Q: A lone tryptophan sits amid the strands of this site on the efflux RND transporter periplasmic adaptor subunit from Prosthecochloris.

The target is: MAVSFCLVLGACHGGGESLPSAAHDVVRAETDGVAEALQVVRPGGEDVIAVPSSAVFMRGQLEGLQVLGPDGAMSVRWVRTGSEMDGTVAVLSGLDAGEIVVVPYDPSLEEGDLVTPKQ

The starting 90-residue minibinder is: MSRERLYRYLRALERLLEAVRGEISERHYRKLERDRDTVERVVERASSPELEREAAVGIAKEIRRIARKAGRYGAPDADEVYERVMREAQ

How do they meet?

A: All structures and outcomes here are computed, with no experiment behind them. The binder's second helix lies against target L62, W78, V79 and R80, while its third forms salt bridges with target R59, D96 and E111. Each round changes the running best, initially this design.

Q: Binder R45, in the second helix, rests on target Q61 and L62, hydrogen-bonding to the Q61 backbone. Binder V57, in the third, touches target E111. Where does R45T+V57H land relative to the running best?

A: Below it, by prediction. H57 gains a hydrogen bond to target E111, but T45 hardly reaches its partners. Lost reach may outweigh the new bond, though neither change is isolated.

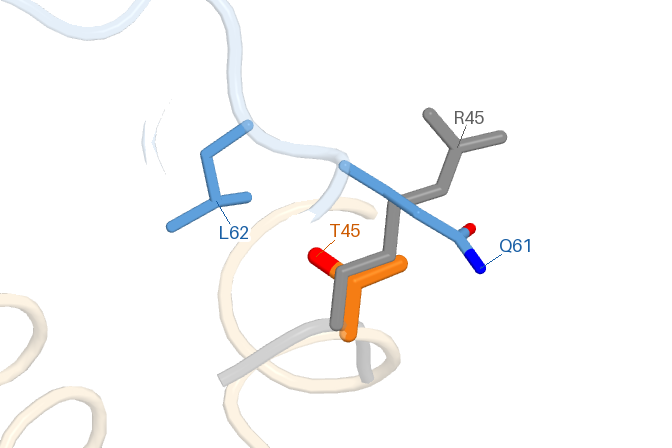
R45T beside target Q61 and L62, with the old side chain gray, the new orange and target residues blue. Each close-up shows one of several predicted models, with close polar atoms joined by dashes; the text goes by what most predictions agree on, which may be fewer bonds.

Q: In the second helix, R34 grazes target S93 and R41 lies against target R80. With R34L+R41Q, would predicted binding suffer?

A: No, it would improve, and both changes carry forward. The L34 backbone hydrogen-bonds to target S93, and Q41 still touches target R80, plausibly with charge repulsion relieved. Binder D35 also gains a bond to the target G94 backbone. Either change could be responsible.

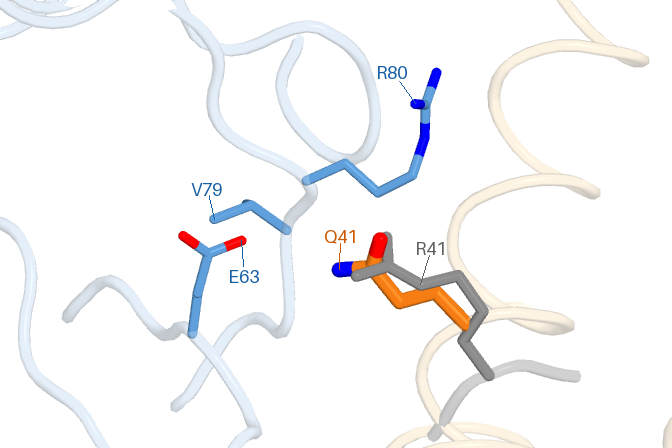
R41Q near target E63, V79 and R80.

Q: Binder loop residue A46 brushes target L62, and third-helix E50 pairs with target R59. What would you expect A46L+E50D to do to binding?

A: Probably weaken it greatly. Neither new residue holds a steady contact. The shorter aspartate may be unable to reach target R59, although the bulkier loop residue could also matter.

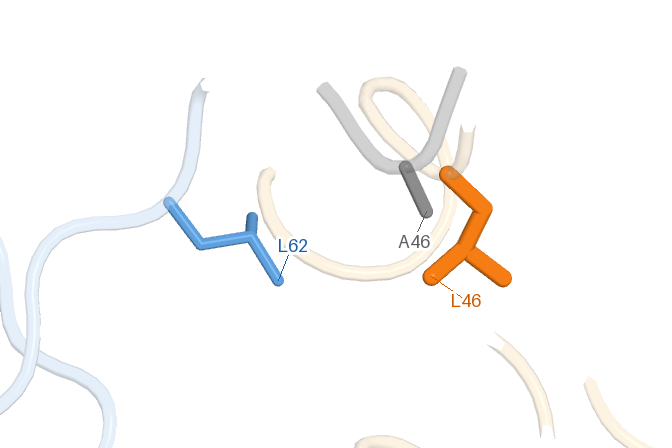
A46L near target L62.

Q: Binder L34 bonds through its backbone to target S93, and binder D35 to the target G94 backbone. Where does L34V+D35E land?

A: Below the running best in the predictions. V34 only skims the target, while E35 keeps the bond and remains near negatively charged target D96. Valine's poor fit to helices may contribute.

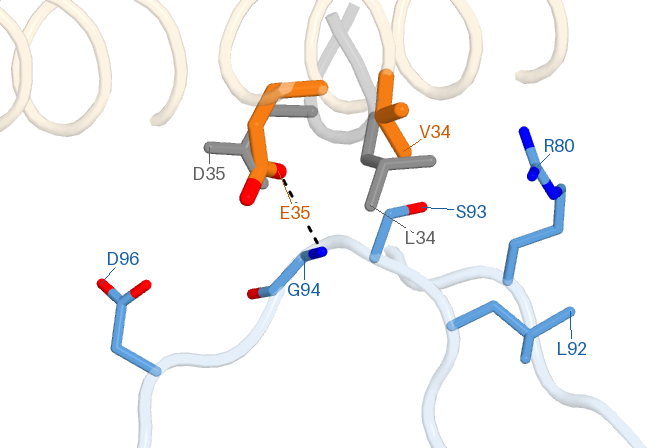
L34V+D35E near target R80, S93, G94 and D96.

Q: Binder Q41 leans on target R80. Would modelled binding suffer with Q41H?

A: Yes, it would. Histidine keeps that contact, but binder L34 loses its bond to target S93 and binder D37 leaves target R80. The ring may shift how this helix sits.

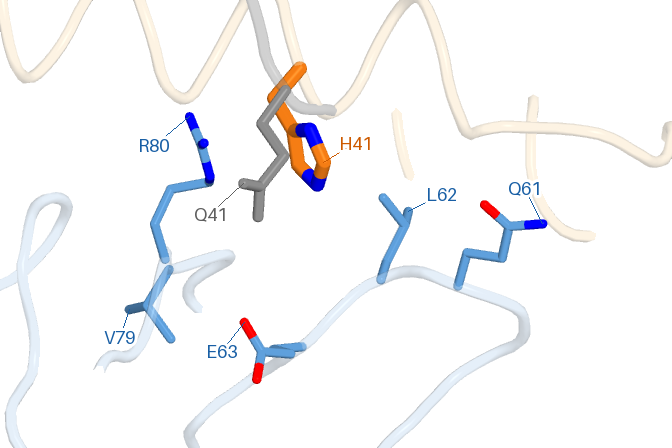
Q41H near target Q61, L62 and R80.

Q: Binder E23, in the first helix, has no steady partner, while D35 bonds to target G94. What should E23Q+D35E do to binding?

A: Probably weaken it, the predictions say. Q23 stays unengaged and E35 keeps the bond, but binder L34 loses its bond to target S93. The longer acid may nudge its neighbours, though it is not isolated here.

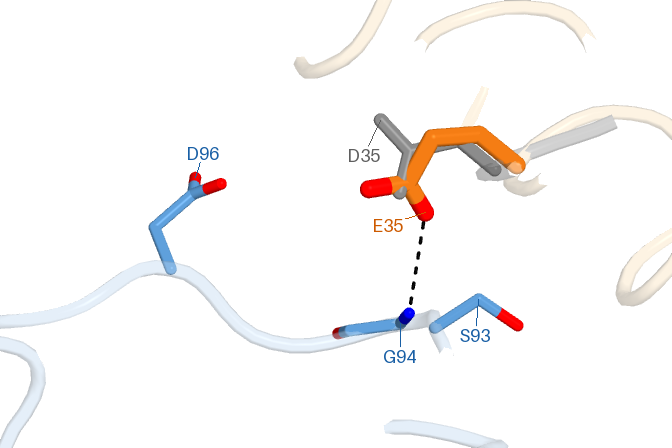
D35E near target S93, G94 and D96.

Q: Binder Q41 touches target R80, and third-helix G58 scarcely meets target W78. Where does Q41F+G58I land?

A: Far below the running best, as computed. F41 turns to target L62, and I58 presses against target V76 and W78. Binder L34 and D37 lose contacts, so the added bulk may displace the second helix.

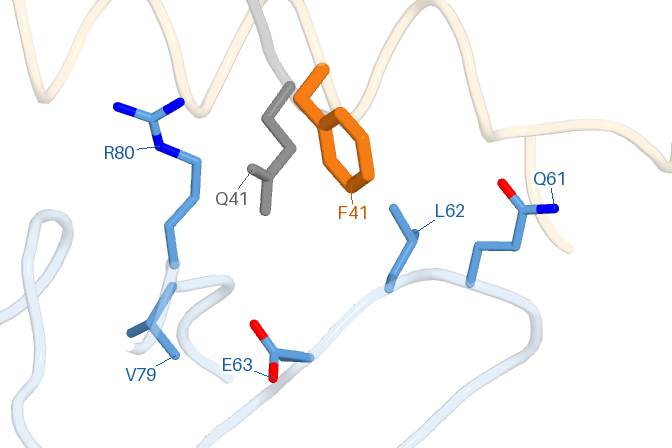
Q41F near target Q61, L62 and R80.

Q: Second-helix T38 nestles against target V79 and R80, hydrogen-bonding to target S93 through both its side chain and backbone. Would predicted binding suffer with T38Q?

A: Yes, severely. Q38 bonds to target S93 and the W78 and V79 backbone, but binder L34 and D35 lose their hydrogen bonds. Glutamine seems too long for this spot.

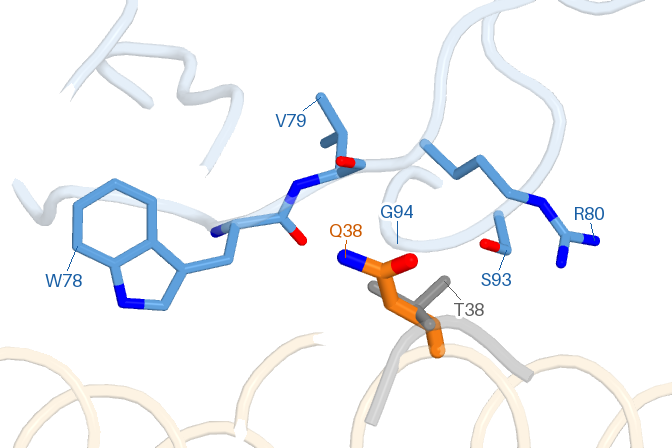
T38Q near target W78, V79 and S93.

Q: Third-helix E54 forms a salt bridge with target R59. What do you expect from E54F?

A: Probably weaker binding. The ring lies against target R59 but cannot form the salt bridge, suggesting that the charge is worth more than the packing.

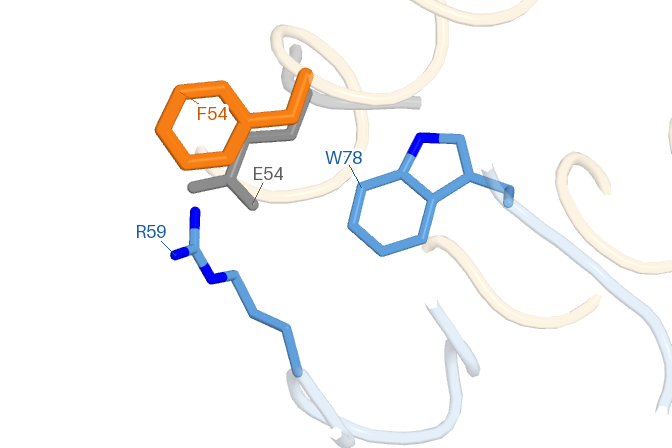
E54F near target R59 and W78.

Q: Third-helix K69 both rests on target D96 and pairs with its charge. Where does K69R land?

A: Below the running best, by prediction. The salt bridge survives without the packing, and binder D35 loses its bond to target G94. Arginine's broader tip may fit less well.

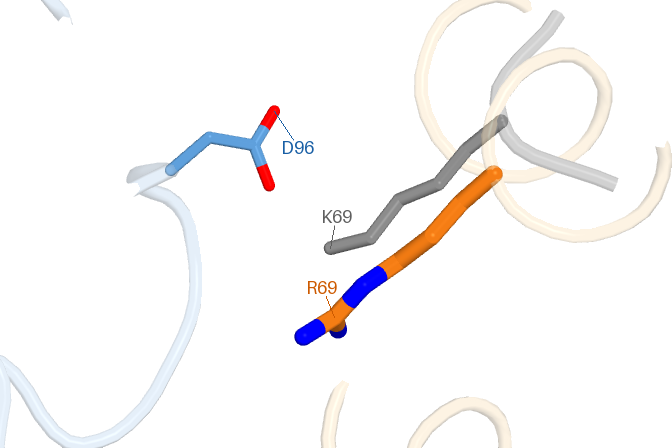
K69R near target D96.

Q: Binder T38 still sits against target V79, R80 and S93. If T38E is made, does predicted binding suffer?

A: Yes, greatly. No reliable bound arrangement emerges, so there are no contacts to interpret. As with glutamine, excess length is a possible cause, now with a charge to accommodate.

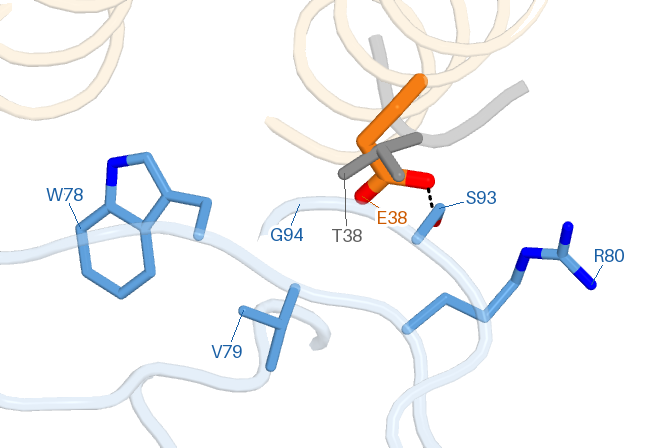
T38E with target V79, R80 and S93.

Q: Binder G58 has only a glancing contact with target W78. What would you expect G58T to do to binding?

A: Probably strengthen it, and that prediction makes it the running best. T58 hydrogen-bonds to target W78, while binder R45 and L51 settle onto target L62. A small polar side chain apparently uses the space that glycine leaves empty.

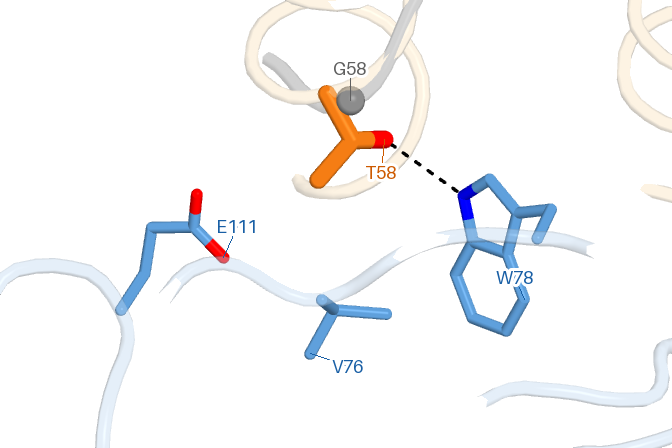
G58T near target V76, W78 and E111, with the old binder laid onto the new pose.

Q: Binder L34 now just brushes target L92 and S93, and binder Q41 grazes target L62 and R80. Where does L34F+Q41K land?

A: Far below the running best in the predictions. Both new residues make only faint contacts, which hardly explain the drop. Restoring positive charge near target R80 might contribute.

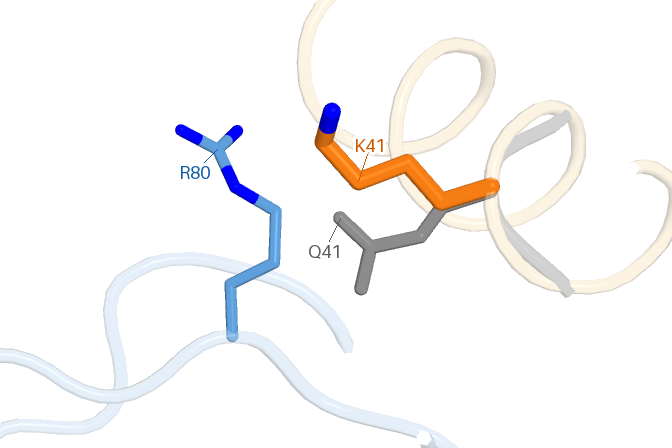
Q41K near target R80.

Q: Binder D35 bonds to target G94, and third-helix E62 forms a salt bridge with target R77. Would modelled binding suffer with D35E+E62Q?

A: No, it would improve, and both changes are kept. Q62 lies against target R77 and W78 and hydrogen-bonds to the latter's backbone, while binder E35 retains its bond. D35E appears in two earlier losing rounds, so Q62 is a plausible contributor, but no variant isolates it.

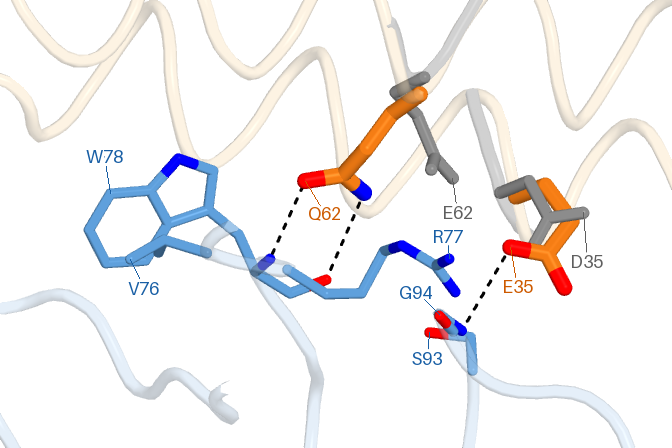
D35E+E62Q near target R77, W78 and G94.

Q: Second-helix H28 has no lasting target contact, and binder Q41 again rests on target R80. What should H28D+Q41H do to predicted binding?

A: Probably nothing, so the running best stays. D28 is unengaged, and H41 keeps the contact. Q41H alone loses ground earlier, so its effect may depend on the surrounding design.

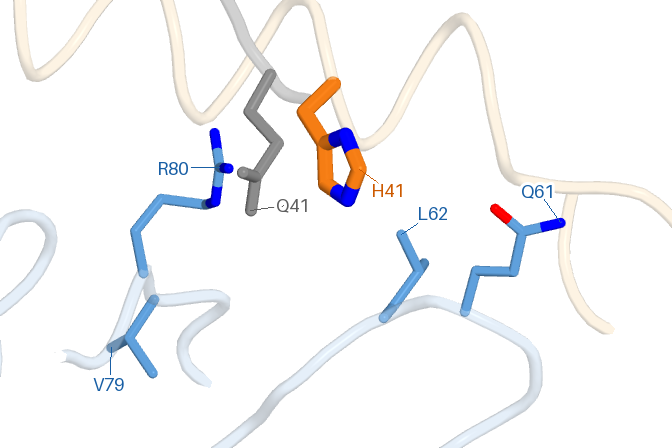
Q41H near target L62, V79 and R80.

Q: Binder M1, at the chain's tip, has no steady partner, while R45 lies along target Q61 and L62. Where does M1S+R45K land?

A: On par, as computed, and it is not adopted. S1 stays free and K45 preserves both contacts, suggesting that either long, positive side chain serves here.

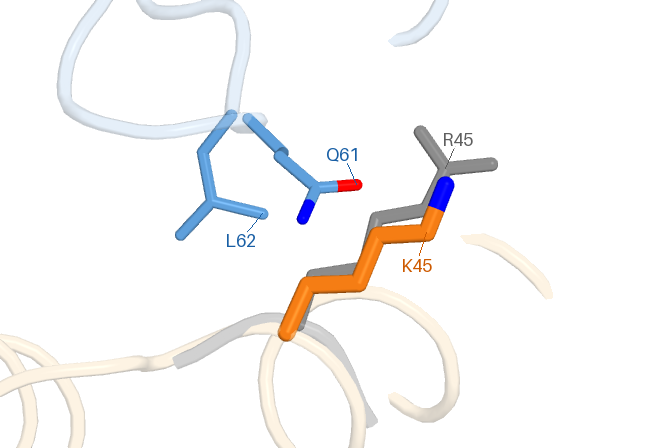
R45K near target Q61 and L62.

Q: Binder E35 bonds to the target G94 backbone, close to the like-charged target D96. Would predicted binding suffer with E35H?

A: Yes, badly. H35 keeps the bond, removes the repulsion and presses on target G94, while binder R65 loses its contact there. Perhaps the acid helps position R65, but the contacts leave so large a drop unexplained.

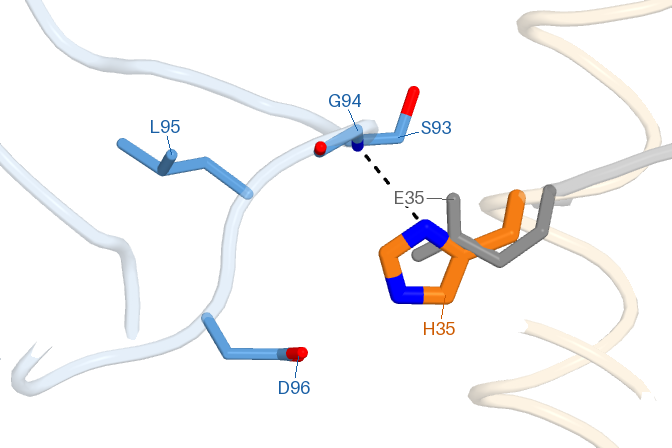
E35H near target S93, G94, L95 and D96.

Q: Binder V57 now lacks a steady target contact. What do you expect V57I to do to binding?

A: Probably nothing, and valine stays. Isoleucine makes no lasting contact either, so its extra carbon presumably goes unused.

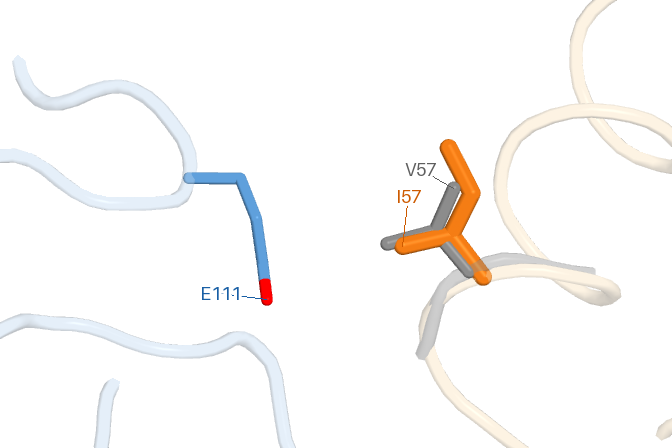
V57I with target E111.

Q: Which design is best overall?

A: The one carrying R34L+D35E+R41Q+G58T+E62Q, which ranks far above the start and has a confidently predicted interface.

Its sequence is: MSRERLYRYLRALERLLEAVRGEISERHYRKLELERDTVEQVVERASSPELEREAAVTIAKQIRRIARKAGRYGAPDADEVYERVMREAQ

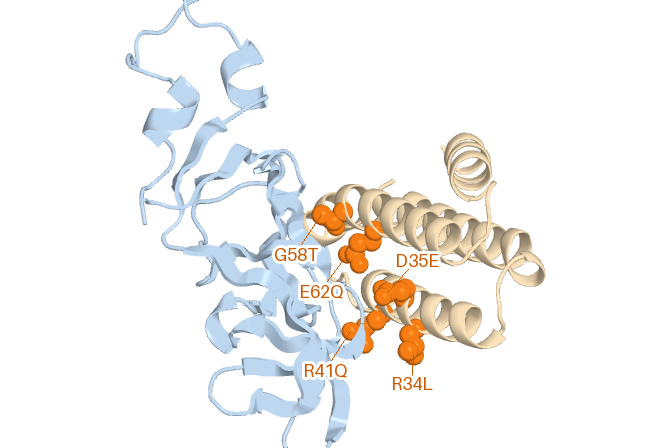
The final complex, with the target pale blue, the binder pale orange and side chains differing from the start as orange spheres.

Q: What does this target want from a binder?

A: The predictions favor surrounding target W78 with hydrophobic binder V42 and L51, which also cover target L62, and with hydrogen-bonding binder T58 and Q62. On the binder's second helix, they favor a compact threonine at 38, an acid at 35, neutral glutamine at 41 and a long arginine or lysine at 45.

On the third helix, they favor complementary charges. Binder E54 pairs with target R59, binder K61 with target E111, and binder R65, K69 and R72 with target D96.

They argue against long side chains at binder position 38, histidine at 35, phenylalanine at 54 and arginine at 69. Less certainly, because these changes come in pairs, they also disfavor shortening 45 or 50, placing lysine or phenylalanine at 41, and placing isoleucine at 58.